An alanine exposed near the end of a helix marks the site on the copper chaperone CopZ that this nanobody faces. An arginine, a glutamate and a threonine precede it on that helix, an aspartate follows in a loop, and a second helix lies alongside.

The target sequence is: MKQQFSIEGMSCNHCAARVEETVSALDGVQKVKVNLKKANGTVKFDETKVQSEKICQAINGLGYKAEVI

The starting nanobody is: QVQLVESGGGLVQAGGSLRLSCAASGRTFSILATGWFRQAPGKEREFVAAIILKYDFPYYADSVKGRFTISRDNAKNTVYLQMNSLKPEDTAVYYCAAVDSPEFKISEEEYYKYWGQGTQVTVSS

The predicted pose of the binder on its target:
């Protein structure tokens, strides 16, 4: 499954790397690409292992604000 | 090489609290994440909690979320697991484990290279 997320609060490339590295560590996540300029990210994941809500919770736990779009 | 030593286990009544410690020694600069796993008699070892050290990012199994808190003290190379509101089903041997490879899954034990000896936690009703 592939899903796009809006991600507010990222101010630099280190923020994008932080999101990519953390989300990539979640079981079931296969690929993560964050676009700092557009304030979004695309995640490919196995929906039987992880849900979009858990991905949002992880990004929110880093201090950003994520929503499915 | 990395060595991990758990401490802080013991016997406690339901509703009580314990704090587990995981002290790391050796090449500790290589550790990217530290986690806790537990194994009850007759059950498979299961993920409890972990912390990605670089980002100070904690992650919890659903069964312990809100009751357990993982934290670290970099000066002591030690990760803590504060366990509150303990239940008899939390009874298990608790293992500390560490990841030194950048491509890992935080809740999957196969990615954890270093393991402690385990510490027994027993919660009586």
């Amino acid at each position: 499954m592939k899903q796009q997320f809006s991600i507010e609060g990222m101010s630099c490339n280190h923020c994008a790397a932080r999101v990519e590295e953390t989300v990539s560590a979640l079981d079931g996540v296969q690929k993560v690409k964050v676009n700092l300029k557009k304030a979004n990210g695309t995640v490919k994941f196995d929906e039987t292992k992880v849900q979009s809500e858990k991905i949002c919770q992880a990004i929110n736990g880093l201090g950003y604000k994520a929503e499915v779009i | 090489q990395v060595q991990l030593v758990e401490s802080g286990g013991g016997l406690v009544q339901a509703g009580g609290s314990l704090r587990l410690s995981c002290a790391a020694s050796g090449r500790t600069f290589s550790i990217l994440a530290t986690g806790w796993f537990r194994q009850a008699p007759g059950k498979e070892r299961e993920f409890v909690a972990a912390i990605i050290l670089k980002y100070d990012f904690p992650y919890y199994a659903d069964s312990v979320k809100g009751r357990f808190t993982i934290s670290r003290d970099n000066a002591k190379n030690t990760v803590y697991l504060q366990m509150n509101s303990l239940k008899p089903e939390d009874t298990a041997v608790y293992y500390c484990a560490a990841v030194d490879s950048p491509e890992f899954k935080i809740s999957e034990e196969e990615y954890y290279k270093y393991w402690g000896q385990g510490t027994q936690v027993t919660v009586s009703s």

Structures and outcomes alike are computed, not measured: each verdict on binding rests on how a predicted interface is rated. Residues are numbered sequentially along each chain, not by an antibody scheme. The binder meets the target mainly through its CDR2 and CDR3 loops. Every trial makes replacements in the baseline, the best design so far, and is compared with it.

What happens with glutamate in place of Phe29, glutamine in place of Ile52 and arginine in place of Lys105? Phe29, in CDR1, has no lasting target contact, and Ile52, in CDR2, rests against target Thr22. Lys105, in CDR3, hydrogen-bonds to the backbone of target Ser24 and Val29 while lying along Ala25 and Asp27.

The variant ranks lower, and it docks differently. Gln52 reaches target Asn60 and Gly63, while Arg105 pairs with target Glu21, touches Leu62 and nears the like-charged Arg18. Losing the lysine's backbone bonds may matter, but the replacements cannot be judged separately.

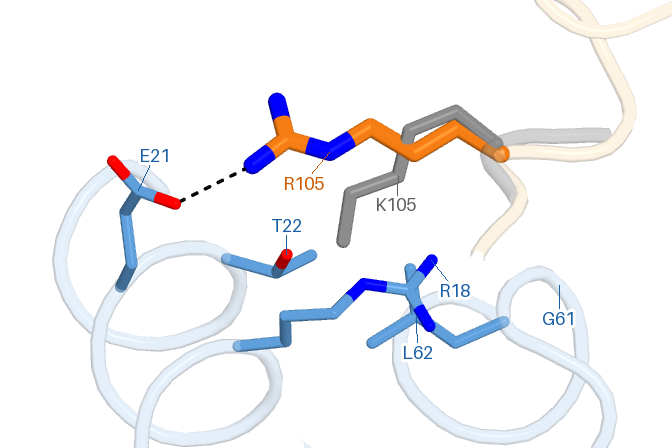
Arginine in place of Lys105 near target Arg18, Glu21 and Leu62, with the old binder laid onto the new pose (old side chain gray, new orange, target residues blue). Here and below, any dashes link polar atoms that lie close in one sampled model; some don't hold up in repeat predictions, and the text doesn't count them.

How does the binder fare with tryptophan in place of Phe104, a CDR3 residue that covers target Ala25?

It underperforms in silico. Trp104 covers the same alanine, and binder Phe57 adds a contact with target Gly61. The larger ring finds no new partner, but the contacts do not explain the decline.

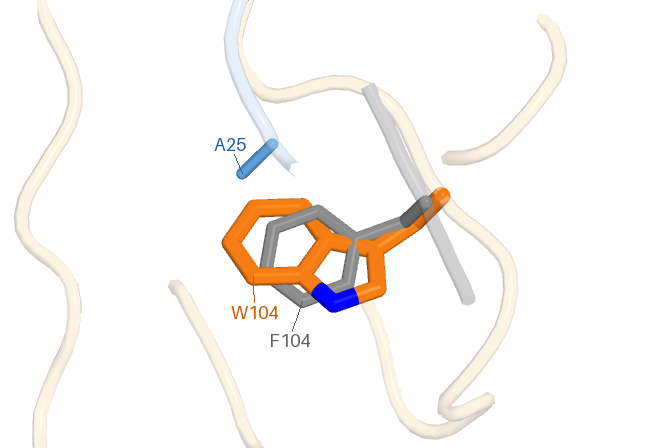
Tryptophan in place of Phe104, beside target Ala25.

What about asparagine in place of Tyr55, leucine in place of Phe57 and valine in place of Ile106? In CDR2, Tyr55 lies against target Arg18 and Glu21, hydrogen-bonding to the latter, and Phe57 sits among target Thr22, Ala58 and Leu62. Ile106, in CDR3, touches target Ala25 and shares a backbone hydrogen bond with it.

This is a far poorer predicted binder, with no reliable placement on the target. Removing both aromatic rings plausibly takes away too much contact surface.

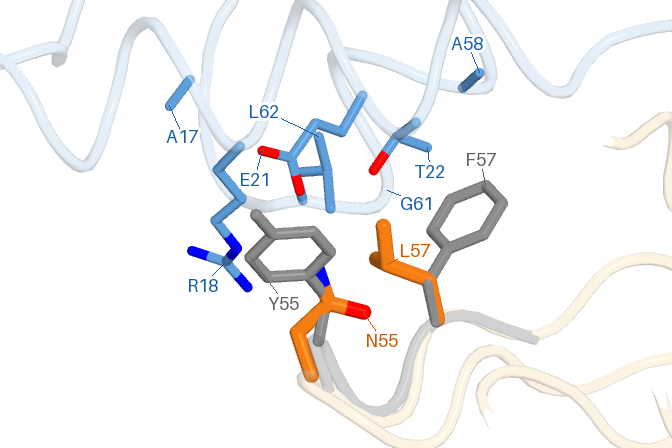
Leucine in place of Phe57 and asparagine in place of Tyr55, laid onto the earlier pose near target Arg18, Glu21, Thr22 and Leu62.

What does alanine in place of Ile106 do alone, given that the isoleucine meets target Ala25 through both nonpolar contact and its backbone?

The design ranks higher and becomes the baseline. Ala106 keeps the backbone bond, which needs no particular side chain. Binder Tyr59 now touches target Ala25 and hydrogen-bonds to the backbone of Thr22, and binder Phe57 reaches target Gly61. Binder Lys54 loses its salt bridge to target Glu21, and binder Tyr59 and Asp62 let go of the target's own Lys54. The smaller side chain probably lets the binder settle differently against the helix.

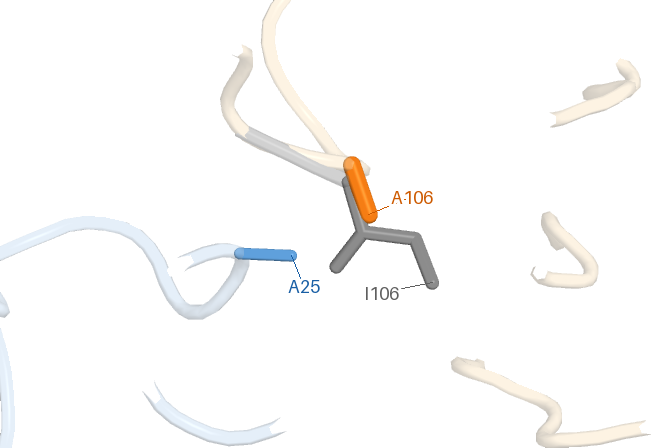
Alanine in place of Ile106, beside target Ala25.

What follows from serine in place of Tyr59, the CDR2 residue that bonds to the backbone of target Thr22 and leans on Ala25 and Leu26?

The variant ranks much lower, and its docking becomes uncertain. Serine has a hydroxyl too, but it is probably too short to reach the same backbone, and it has no ring to cover the nonpolar patch.

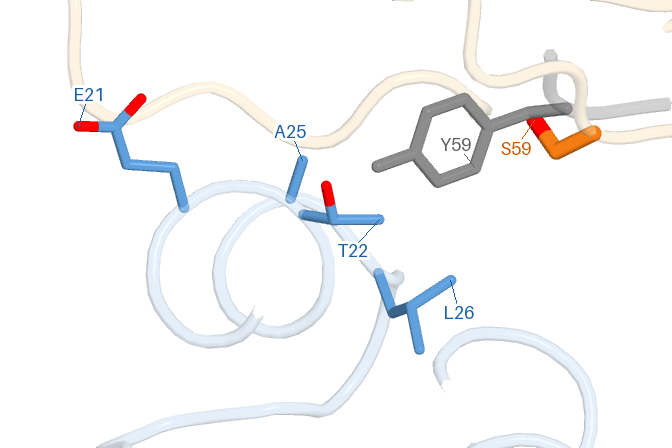
Serine in place of Tyr59, with target Thr22, Ala25 and Leu26.

How do aspartate in place of Leu32, tyrosine in place of Phe57 and isoleucine in place of Ala106 work together? Leu32, in CDR1, makes no regular target contact. Phe57 fits among target Thr22, Ala58, Gly61 and Leu62, and Ala106 holds the backbone bond to target Ala25.

They underperform badly in silico, leaving no trustworthy complex. Isoleucine undoes the earlier gain, but the starting design docks with it, so the new charge at 32 or the hydroxyl at 57 likely contributes.

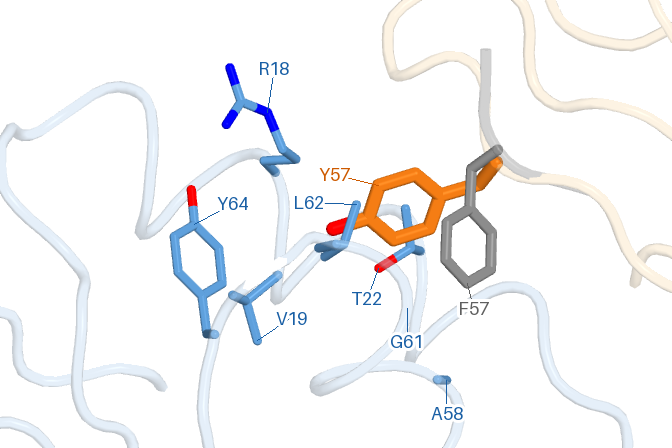
Tyrosine in place of Phe57, laid onto the earlier pose among target Thr22, Ala58, Gly61 and Leu62.

What comes of glutamate in place of Ile52, phenylalanine in place of Ala106 and arginine in place of Glu108? Ile52 touches target Thr22, and Ala106 bonds to target Ala25. Glu108, in CDR3, lies against target Asp27, which shares its negative charge.

The result ranks far lower, without a dependable binding position. Glu52 could repel target Glu21, and Phe106 could crowd the helix, masking whatever the arginine does.

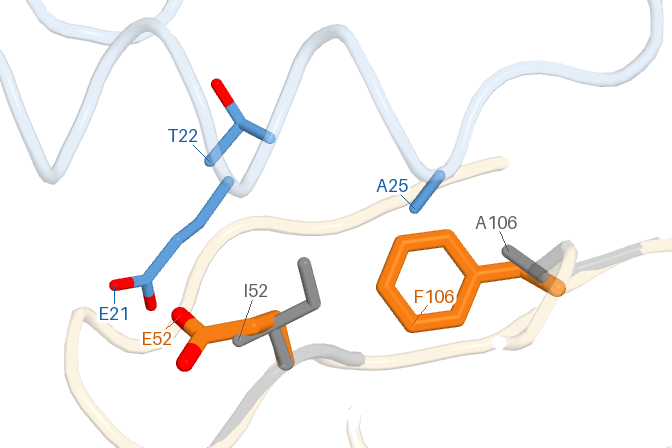
Phenylalanine in place of Ala106 and glutamate in place of Ile52, laid onto the earlier pose by target Glu21, Thr22 and Ala25.

Where does the design stand with valine in place of Ile52, phenylalanine in place of Tyr55 and tyrosine in place of Phe57? Ile52 meets target Thr22, Tyr55 lies on target Arg18 and bonds to Glu21, and Phe57 spans the two helices.

Despite such conservative chemistry, it is a much poorer predicted binder. Val52 loses touch with the target, and Phe55 keeps its neighbours but cannot hydrogen-bond to Glu21. Tyr57 bonds to the backbone of target Ala58, and binder Lys54 regains its salt bridge. These gains apparently do not cover the losses, among which the hydroxyl at 55 is a reasonable suspect.

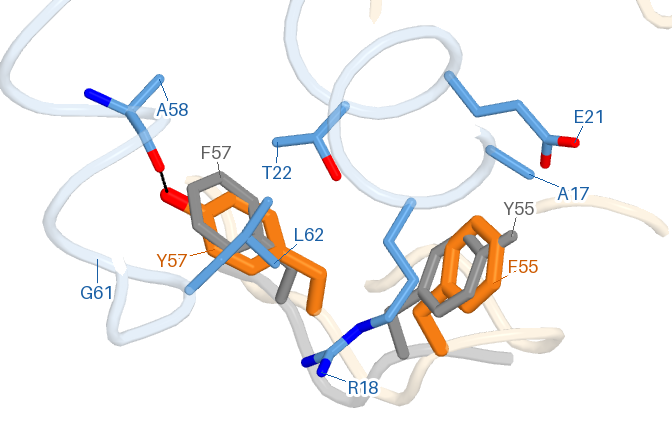
Tyrosine in place of Phe57 and phenylalanine in place of Tyr55, with target Arg18, Glu21, Thr22 and Ala58.

What is the effect of lysine in place of Glu103, tryptophan in place of Phe104 and arginine in place of Glu108, all in CDR3? Glu103 has no consistent partner, Phe104 covers target Ala25, and Glu108 faces target Asp27.

The combination outperforms the baseline in silico, and all three replacements carry forward. Arg108 forms a salt bridge with Asp27, although it also nears target Lys49. Lys103 finds no partner, Trp104 stays on Ala25, and binder Ile52 eases off target Thr22. Turning repulsion into attraction at 108 is the likeliest explanation, though it is not tested alone.

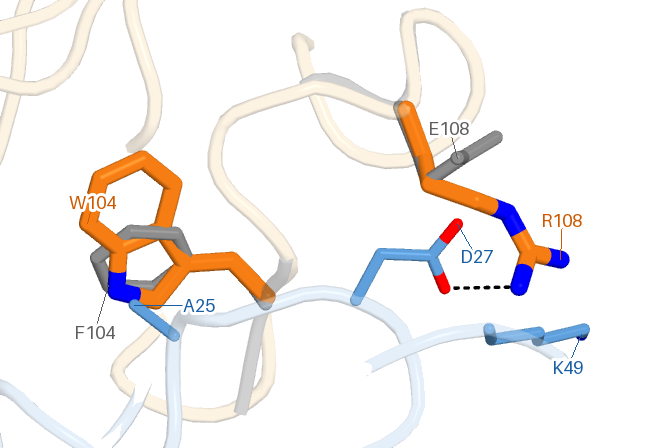
Arginine in place of Glu108 and tryptophan in place of Phe104, with target Ala25, Asp27 and Lys49.

What would leucine in place of Ile52, lysine in place of Tyr55 and isoleucine in place of Tyr59 bring? Ile52 now only grazes target Glu21 and Thr22. Tyr55 bonds to target Glu21 beside Arg18, and Tyr59 bonds to the backbone of target Thr22 beside Ala25 and Leu26.

The design ranks much lower and has no well-defined docking. Lysine could pair with Glu21 but might also repel Arg18, and isoleucine cannot supply the hydrogen bond of Tyr59.

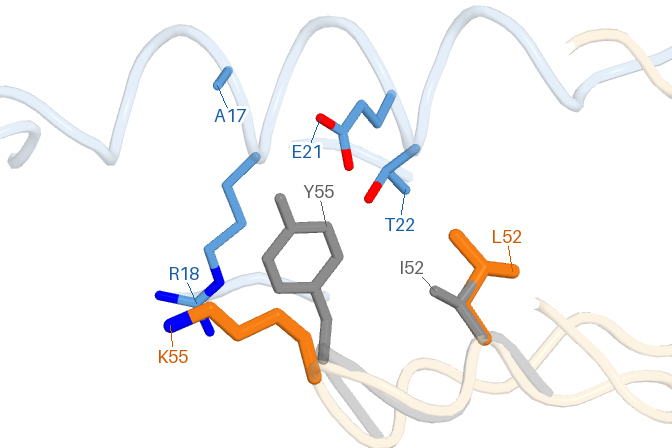
Lysine in place of Tyr55 and leucine in place of Ile52, laid onto the earlier pose near target Arg18, Glu21 and Thr22.

How does phenylalanine in place of Trp104 compare, restoring the original ring over target Ala25?

It ranks about level, so the baseline keeps tryptophan. Phe104 covers the same alanine, and binder Ile52 returns to target Thr22. This suggests that the earlier CDR3 gain comes from one or both charge reversals, not from the larger ring.

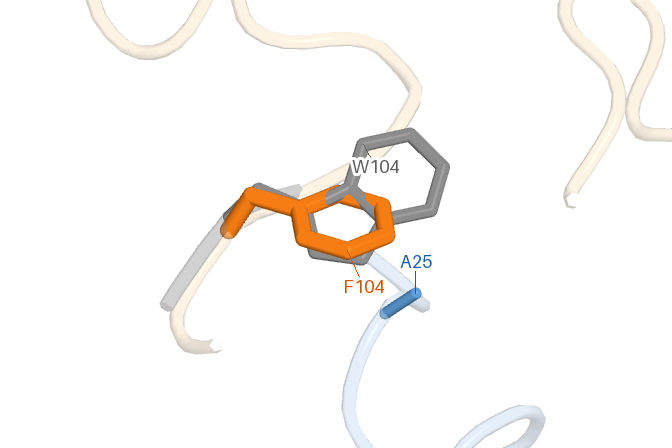
Phenylalanine in place of Trp104, beside target Ala25.

What happens in CDR2 with alanine in place of Leu53, arginine in place of Lys54 and glycine in place of Asp56? Leu53 and Asp56 have no persistent target contacts, and Lys54 just brushes target Glu21.

This is a better predicted binder, and it becomes the baseline. Ala53 and Gly56 still have no partners, and Arg54 sits near the like-charged target Arg18, hardly an obvious benefit. Binder Tyr55, however, gains hydrogen bonds to target Thr22 and the backbone of Arg18, plus contact with Leu62. Smaller neighbours, including a flexible glycine, may let the loop seat this tyrosine more deeply, though no single replacement can be credited.

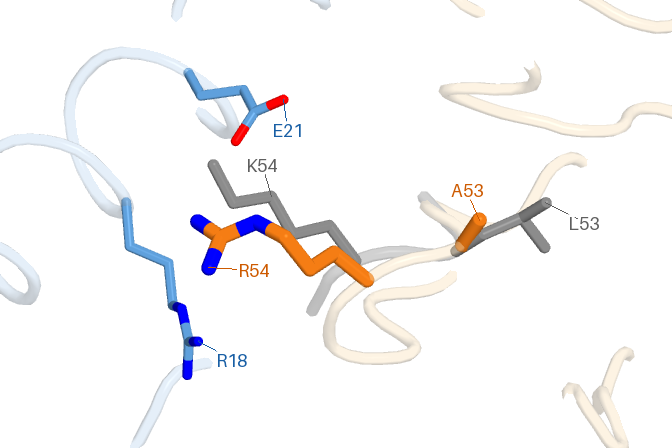
Arginine in place of Lys54 and alanine in place of Leu53, near target Arg18 and Glu21.

What about phenylalanine in place of Tyr55, leucine in place of Phe57 and histidine in place of Arg108? Tyr55 now bonds to target Arg18, Glu21 and Thr22. Phe57 lies between the target helices, and Arg108 pairs with target Asp27.

The variant underperforms by a wide margin in silico, and no convincing complex emerges. Phenylalanine lacks the hydroxyl, leucine offers less surface, and histidine is mostly uncharged, so several anchors probably weaken together.

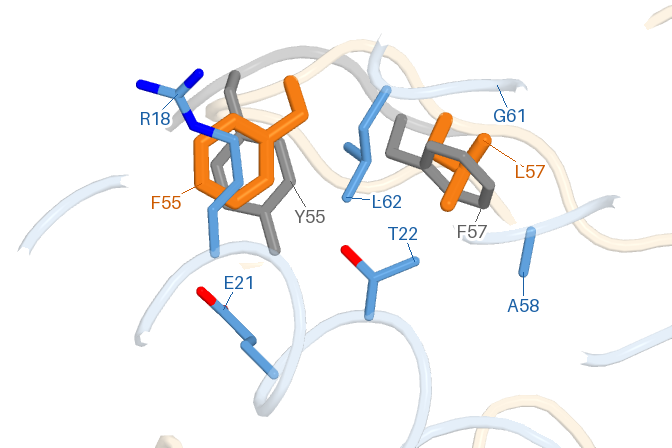
Phenylalanine in place of Tyr55 and leucine in place of Phe57, with target Arg18, Glu21, Thr22 and Leu62.

How does the binder respond to tryptophan in place of Phe57, aspartate in place of Ala106 and alanine in place of Arg108? Phe57 meets target Thr22, Ala58, Gly61 and Leu62, Ala106 bonds to target Ala25, and Arg108 holds target Asp27.

It ranks far lower, with its position unresolved. Tryptophan may be too bulky between the helices, aspartate brings negative charge toward the region of Asp27, and alanine cannot form the salt bridge.

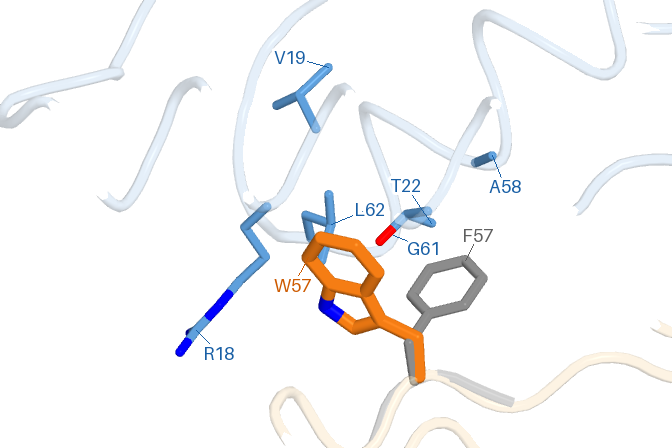
Tryptophan in place of Phe57, laid onto the earlier pose among target Thr22, Ala58, Gly61 and Leu62.

What results from phenylalanine in place of Trp104, leucine in place of Ala106 and glutamate in place of Arg108? Trp104 and Ala106 both meet target Ala25, while Arg108 pairs with target Asp27 near Lys49.

A much poorer predicted binder results, again lacking a credible docking. Phenylalanine alone makes little difference in an earlier trial, so suspicion falls on the added bulk at 106 and the renewed repulsion at 108.

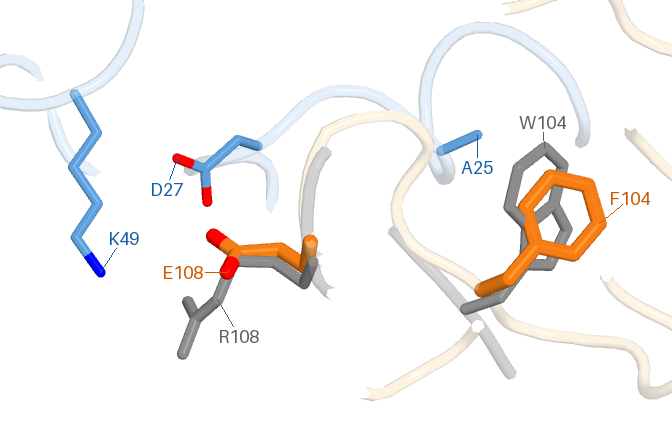
Glutamate in place of Arg108 and phenylalanine in place of Trp104, with target Ala25, Asp27 and Lys49.

What do histidine in place of Ile52, phenylalanine in place of Tyr55 and phenylalanine in place of Ser107 do? Ile52 lightly touches target Thr22, and Ser107, in CDR3, skims target Asp27. Tyr55 bonds to target Arg18, Glu21 and Thr22.

The design ranks far lower and cannot be placed with confidence. Every variant lacking the hydroxyl at 55 from tyrosine fares poorly, though always alongside other replacements, and here the new rings at 52 and 107 may also crowd the interface.

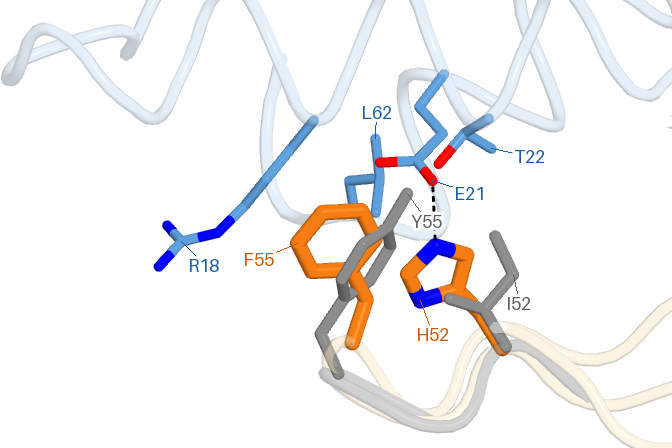
Phenylalanine in place of Tyr55 and histidine in place of Ile52, with target Arg18, Glu21, Thr22 and Leu62.

The best design overall carries Ala53, Arg54, Gly56, Lys103, Trp104, Ala106 and Arg108. It ranks far higher than the start, and its predicted interface is confident.

Its sequence is: QVQLVESGGGLVQAGGSLRLSCAASGRTFSILATGWFRQAPGKEREFVAAIIARYGFPYYADSVKGRFTISRDNAKNTVYLQMNSLKPEDTAVYYCAAVDSPKWKASREEYYKYWGQGTQVTVSS

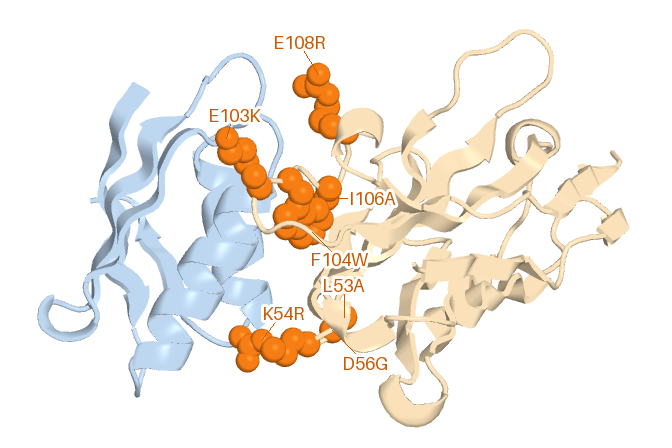
The whole final complex, with the target pale blue, the binder pale orange and the side chains that differ from the start as orange spheres.

For this target, the predictions favor an aromatic CDR2: tyrosine at 55 to hydrogen-bond around target Arg18, Glu21 and Thr22, phenylalanine at 57 between the helices, and tyrosine at 59 over target Ala25 and Leu26. Small residues at 53 and 56 appear to suit that loop. In CDR3, they favor either phenylalanine or tryptophan at 104 over target Ala25, lysine at 105 for the backbone of target Ser24 and Val29, a small alanine at 106, and arginine at 108 facing target Asp27.

They disfavor stripping rings or hydroxyls from the CDR2 tyrosines, adding bulk at 106, and setting negative charge against target Asp27. The advice on 59 and 106 is firmest, because single replacements support it, while most of the rest is inferred from replacements made together.